Client: The target is a penicillinase repressor from Lachnospiraceae: MKKLTKKQVEIMKIFWASEHPLAASDILKLDESMNINTIRASIQSLLKADYIEVAGIEHRGNVLARTYTSKIKIEEYIISNFAGINNKISKKSLVTQFIKNEEDEEVINELEQELKHRKEILAKKRDN

The starting binder is an antibody Fv: VH: QVQLQQWGAGLLKPSETLSLTCAVYGGSFFAYYYSWIRQPPGKGLEWIGEIINEEITNYNPSLKSRVTMSVDTSKNQFSLKVSSVTAADTAVYFCARALLDVVELDVWGKGTTVTVSS VL: QSVLTQPPSASGTPGQRVSISCSGSSSNIGALSVWWYQQLPGTAPKLLIFENNQRPSGVPDRFSGSKSGTSASLAISGLRSEDEADYYCAAADSSTNSTVFGTGTKVTVL

The predicted pose of the binder on its target:
Amino acid sequence: MKKLTKKQVEIMKIFWASEHPLAASDILKLDESMNINTIRASIQSLLKADYIEVAGIEHRGNVLARTYTSKIKIEEYIISNFAGINNKISKKSLVTQFIKNEEDEEVINELEQELKHRKEILAKKRDN
Amino acid sequence: QVQLQQWGAGLLKPSETLSLTCAVYGGSFFAYYYSWIRQPPGKGLEWIGEIINEEITNYNPSLKSRVTMSVDTSKNQFSLKVSSVTAADTAVYFCARALLDVVELDVWGKGTTVTVSS
Amino acid sequence: QSVLTQPPSASGTPGQRVSISCSGSSSNIGALSVWWYQQLPGTAPKLLIFENNQRPSGVPDRFSGSKSGTSASLAISGLRSEDEADYYCAAADSSTNSTVFGTGTKVTVL
């Protein structure tokens, strides 16, 4: 998975926060400090990197716009970027620290269920 | 100041593959959808398709089985191939572009005449 | 296969108003905006109207567009000899995400 620039990550955060497809003009409205040409260039780069995909053509007020939506979940991006960190930060240490600091019991229960499911998958692979 | 220059073989025999190339001069290649449109003699315009990268293409459904588009970003070029041509593919072929956030084509090439012998 | 239907020709004398109709469907003109191209003889098309009724910089205000239902119209007021050209409507089709063109109208200045 290609590593993103800071600007590309900022734009991906907008896509990840959105429940709907976004046009370049939508991104500009959400962060008015951005330049429309920078947004366009970032969309092109994110399409090439396969982080976003074409969603369709929609109205934005009285104008037509092409819209885009994320293909890669934020969680997938975060996990893939740990491979770019040298051996100073381990996945185990980071995940353990998140678990130690998590105060929402519902999140902890969901993590437990996922770990149980993953163990079952790995056990089946060993037996085959 | 932006110009699209296009070229390719102008005379083909039936069953050959049409191959055309279009290059962008005087402006950015990135952040555009690139399109091919054709115009048979004395007839209207027919949209062939559009491309932004090789994995993101959209082709006219009536032509999709015979059409392939590609992009060469190192040369600021995009290309069209139409396989298994017949006399019905005789036309002037235009390349054109639109900003990735708009749908209307704003810059066009001058056209390339392609004749398929009968 | 989708196409927008236009009259094959229209004519007028200098100073008159000429209108060109463009007929589509619920998946194109009925759902999405229309734009228009002018094609002078022997040249590539040039964008004339976008977003139903907007003119690019450099297009005179005697060119106007409108849309109603599944139909659109281009009007040329104050017709001039340089307006003799082919005119095409175009729209995106929401069912195929493709561009469809009109059949074209040749405008003749008498």

How does it sit?

Consultant: All the structures and outcomes here are computed, not measured. Numbering is sequential along each chain; antibody residues are marked heavy or light, and the rest are the target's.

CDR-H3 lies at the centre, with heavy L100 against R40, I43, Q44 and Y68, and heavy D101 forming a salt bridge with R40. Heavy Y33 and heavy E50 meet R66, while the light chain covers I57, V63 and L64 on the target's strands.

Client: Does heavy Y33S, in CDR-H1, tighten or loosen the modelled complex?

Consultant: It loosens it. The tyrosine rests against R66 and hydrogen-bonds to Y68. Serine is probably too short for either role, though the mutant has no reliable pose to inspect.

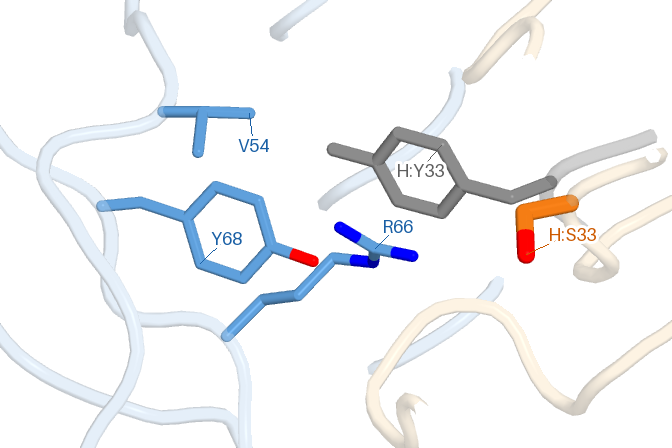
Heavy Y33S, with the old side chain gray, the new one orange, and target V54, R66 and Y68 blue. Dashes in these pictures mark polar contacts in a single prediction; the text goes by what most predictions agree on, which may be fewer bonds.

Client: Is heavy D101G harmful or helpful?

Consultant: Harmful, the prediction suggests. Aspartate touches A24 and pairs its negative charge with R40. The mutant cannot be placed with confidence, but glycine removes that charge and may make the loop floppier.

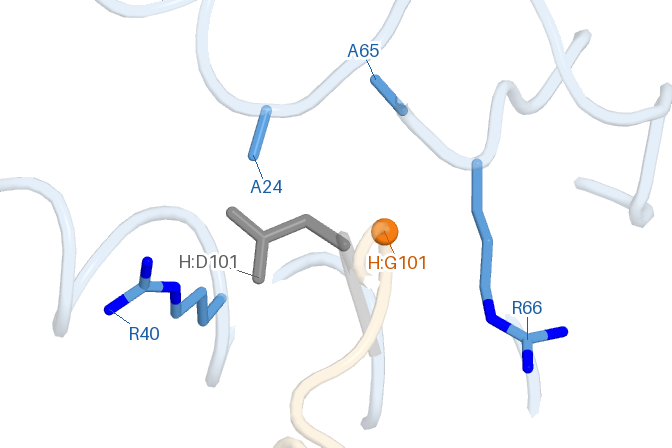
Heavy D101G, laid onto the parent's pose, near target A24 and R40.

Client: Which binds more strongly, heavy D101S or the parent sequence?

Consultant: The parent is predicted to. Serine gives no dependable pose either, and a small, neutral hydroxyl seems a poor substitute for a carboxylate facing R40.

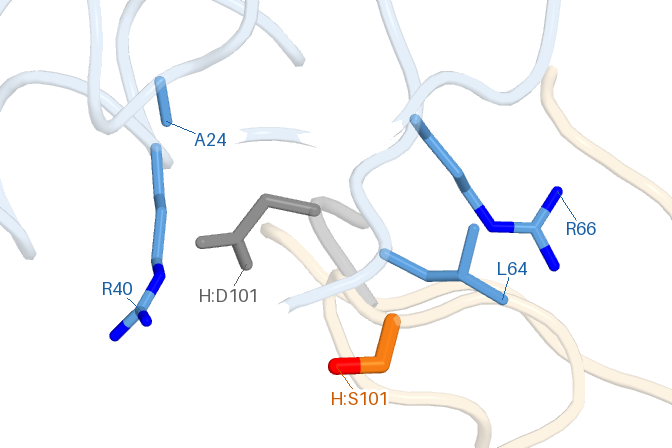
Heavy D101S, laid onto the parent's pose, near target A24 and R40.

Client: Does heavy I52L, in CDR-H2, tighten or loosen things?

Consultant: Neither; modelled binding is about the same. Both isomers lie against Q44 and L47. A backbone hydrogen bond to Q44 disappears while CDR-H3 gains others to R66 and L64, perhaps an even trade. Isoleucine stays.

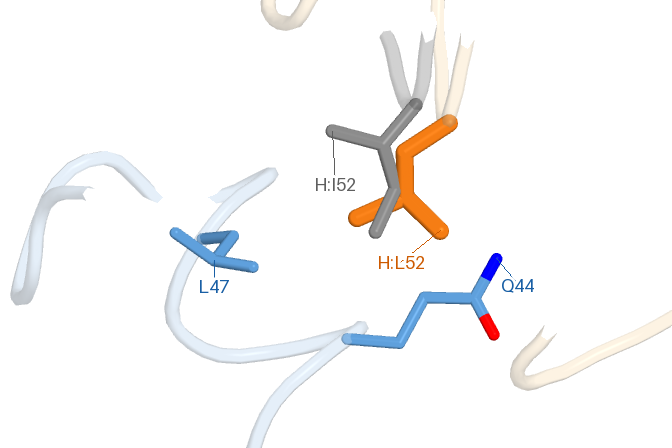
Heavy I52L beside target Q44 and L47.

Client: Does heavy L100Q help or hurt?

Consultant: It is expected to hurt. Leucine nestles among R40, I43, Q44 and Y68. The mutant's placement is uncertain, but a polar amide probably suits their carbon-rich surfaces poorly.

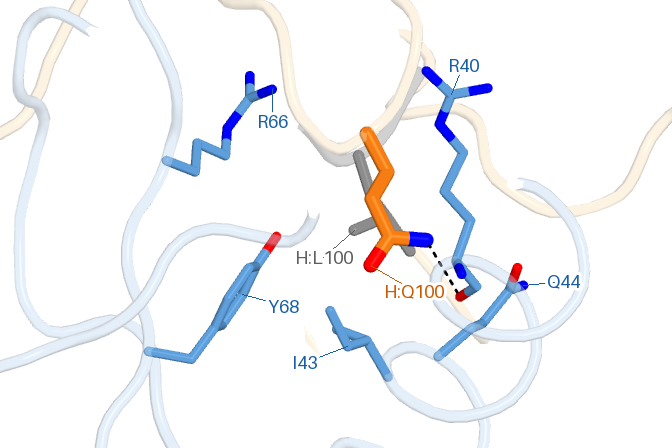
Heavy L100Q among target R40, I43, Q44 and Y68.

Client: How does heavy I56M, in CDR-H2, rank against the parent sequence?

Consultant: The parent has the stronger computed binding. Isoleucine leans on L47, and the longer, more flexible methionine may fit less well, though there is no trustworthy pose to confirm that.

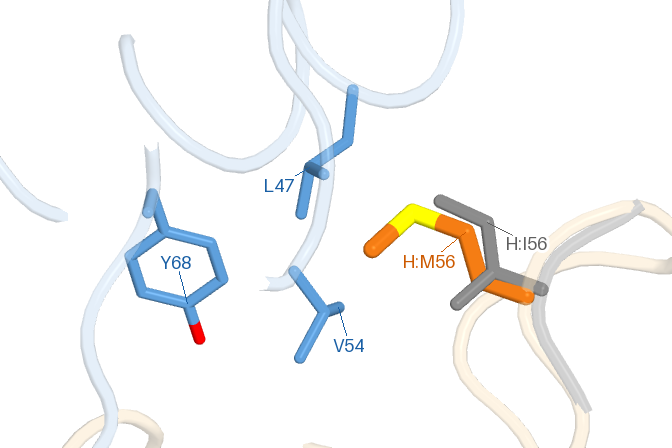
Heavy I56M, laid onto the parent's pose, near target L47, V54 and Y68.

Client: Is the complex tighter or looser with heavy Y33Q?

Consultant: Looser, as modelled, and its geometry is unsettled. Glutamine can hydrogen-bond but, like serine, offers R66 no flat ring, which suggests the aromatic face matters.

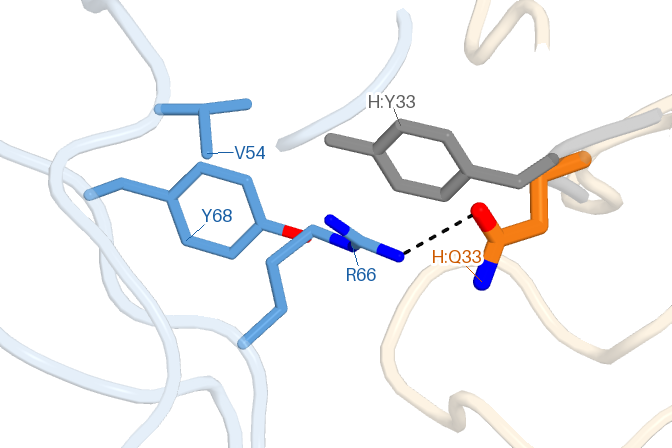
Heavy Y33Q near target V54, R66 and Y68.

Client: Is light N97L, in CDR-L3, harmful or helpful?

Consultant: Very helpful, by the prediction. Asparagine only grazes G56 and I57, whereas leucine settles against both, probably burying a nonpolar patch of strand. CDR-H3 also gains backbone hydrogen bonds to R66 and L64, although some contacts go, including the bond from heavy Y33 to Y68. This mutant becomes the parent sequence.

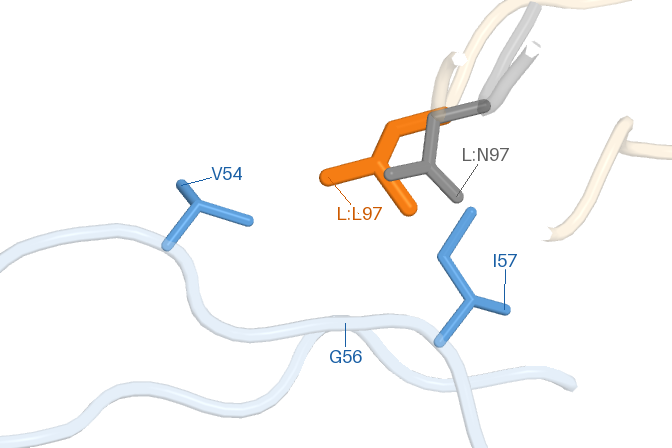
Light N97L beside target V54, G56 and I57.

Client: Rank light E51D, in CDR-L2, against that parent.

Consultant: The mutant is predicted to bind more strongly and is carried forward. Both acids touch N62, so the local contact doesn't explain the gain. The shorter one may let the loops settle differently: heavy V103 regains R66 and light A92 meets I57, though light S33 stops resting on H59.

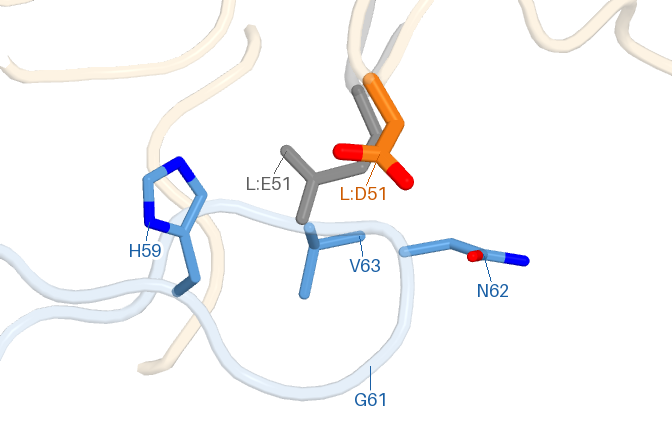
Light E51D near target H59, G61, N62 and V63.

Client: Does heavy D101M tighten or loosen the complex?

Consultant: It loosens the modelled complex greatly, leaving no credible pose. Methionine has more bulk than glycine or serine, but is equally unable to form the salt bridge with R40.

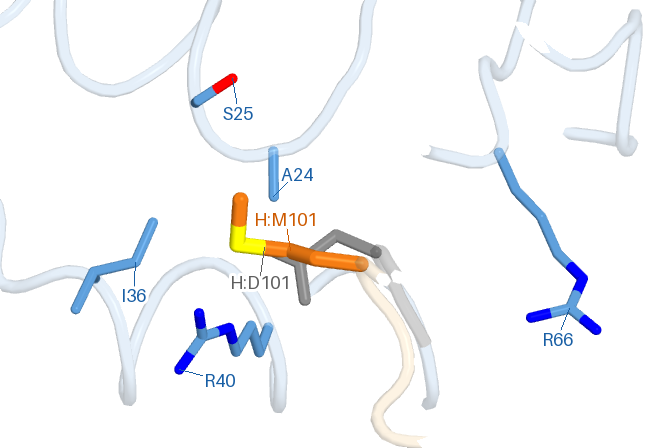
Heavy D101M near target A24, I36 and R40.

Client: Does light A92F, in CDR-L3, do harm or good?

Consultant: Considerable harm is predicted. Phenylalanine touches I57 just as alanine does, but light L97 loses G56, heavy V102 loses V63 and heavy V103 loses R66. The ring probably crowds its neighbours, and new contacts from light S33 don't appear to compensate.

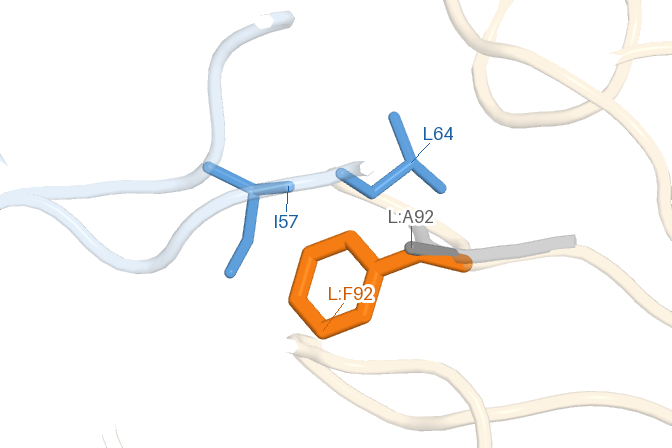
Light A92F beside target I57 and L64.

Client: Which is stronger, heavy I56N or the parent sequence?

Consultant: The mutant appears stronger in the model. In this parent, isoleucine only brushes L47; asparagine sits against it and hydrogen-bonds to its backbone, a bond unavailable to isoleucine or methionine side chains. Next door, heavy E55 gains a salt bridge with K48. Both may contribute, and the mutation joins the parent sequence.

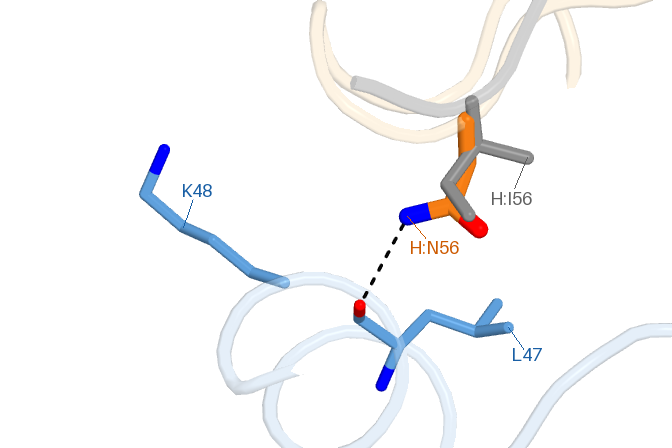
Heavy I56N beside target L47 and K48.

Client: Tighter or looser with heavy Y33R?

Consultant: Much looser, by computation. The tyrosine still lies against R66, and arginine would bring like charges together there. Repulsion is plausible, though no clear pose emerges.

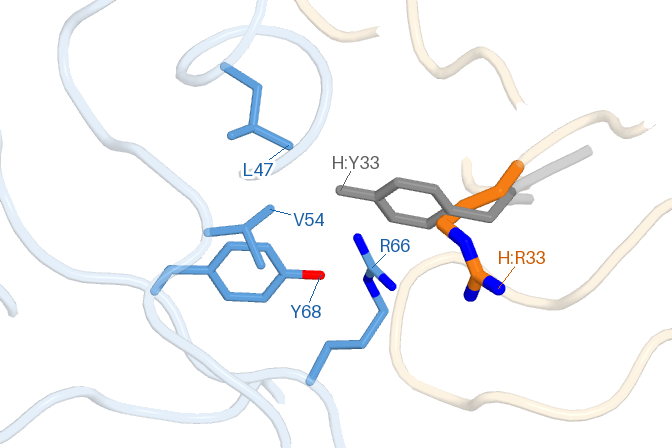
Heavy Y33R near target L47, V54, R66 and Y68.

Client: Is light S94R, in CDR-L3, harmful or helpful?

Consultant: Neither, the prediction suggests. Serine has no lasting contact with the target, while arginine forms a salt bridge with E58. The cost of shedding water and ordering a long side chain may cancel that attraction. Serine stays.

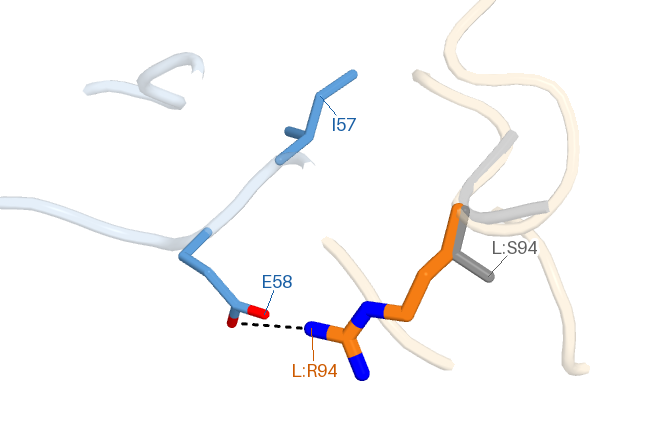
Light S94R near target I57 and E58.

Client: How does heavy D101I compare with the parent sequence?

Consultant: The parent is expected to bind far more strongly. Isoleucine gives up A24 and the R40 salt bridge and touches V63 instead. The pose shifts, with heavy A31 leaving R40, as though the charge pair had been holding the antibody in register.

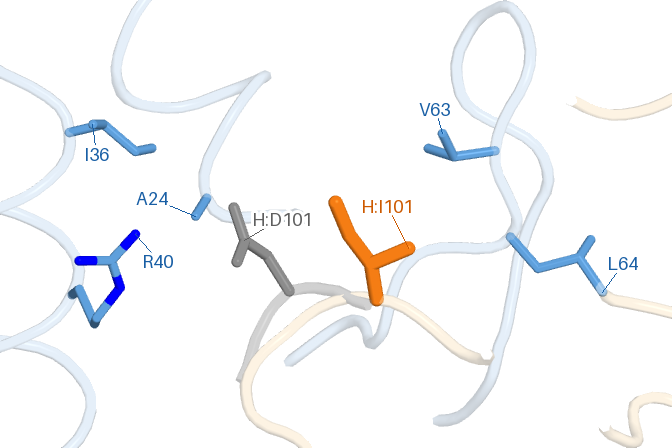
Heavy D101I with target A24, R40 and V63.

Client: On the current parent, does heavy D101M tighten or loosen the complex?

Consultant: It loosens the modelled complex greatly here too. Methionine lies along R40 without pairing with its charge, while heavy L99 loses R40 and heavy L100 loses I43. Merely touching the arginine seems insufficient.

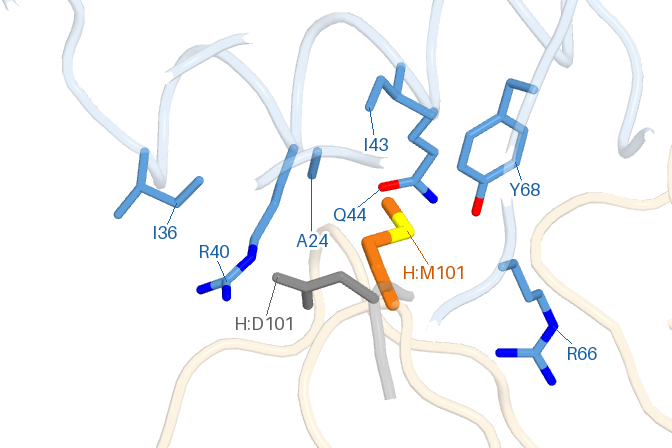
Heavy D101M near target A24, R40, I43 and R66.

Client: Does heavy F30R, in CDR-H1, help or hurt?

Consultant: Neither, as predicted. Phenylalanine only skims Q44 in this parent, and so does arginine, which may be why such different side chains fare alike. The mutation is not kept.

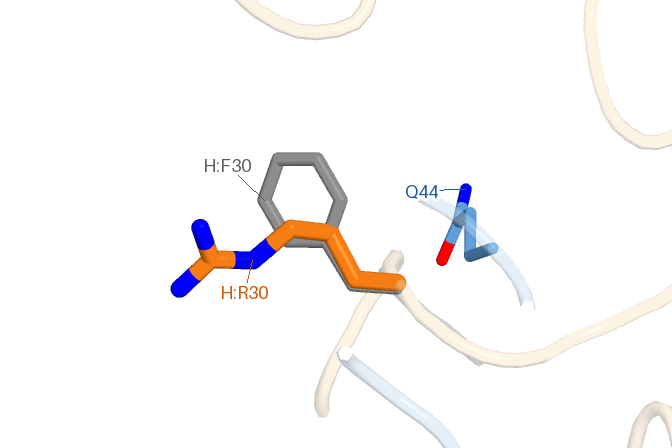
Heavy F30R near target Q44.

Client: Which design ranks highest overall?

Consultant: Light N97L + light E51D + heavy I56N, which has a confidently modelled interface and is predicted to bind far better than the start.

Its sequence is: VH: QVQLQQWGAGLLKPSETLSLTCAVYGGSFFAYYYSWIRQPPGKGLEWIGEIINEENTNYNPSLKSRVTMSVDTSKNQFSLKVSSVTAADTAVYFCARALLDVVELDVWGKGTTVTVSS VL: QSVLTQPPSASGTPGQRVSISCSGSSSNIGALSVWWYQQLPGTAPKLLIFDNNQRPSGVPDRFSGSKSGTSASLAISGLRSEDEADYYCAAADSSTLSTVFGTGTKVTVL

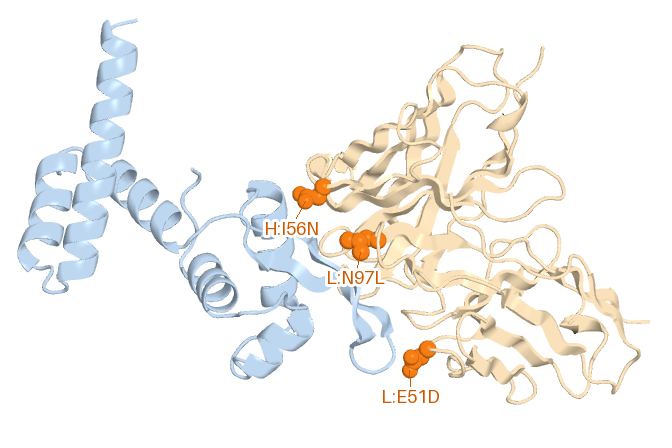
The whole final complex, with the target pale blue, the binder pale orange and the side chains that differ from the start as orange spheres.

Client: So what does this target want from a binder?

Consultant: The predictions favor acids facing its two arginines: heavy D101 at R40, where every replacement tried does worse, and presumably heavy E50 at R66, which is untested. They also favor an aromatic ring at heavy 33 against R66, and a nonpolar leucine at heavy 100 against I43 and Y68, with the CDR-H3 backbone hydrogen-bonding along the target's strand.

Around that core, they prefer leucine at light 97 over G56 and I57, the shorter acid at light 51 beside N62, and asparagine at heavy 56 to reach the backbone of L47. The swaps at heavy 30, heavy 52 and light 94 make little predicted difference. They argue against removing the charge at heavy 101, putting a polar amide at heavy 100 or a bulky ring at light 92, and trading the tyrosine at heavy 33 for a small, polar or, especially, positive side chain.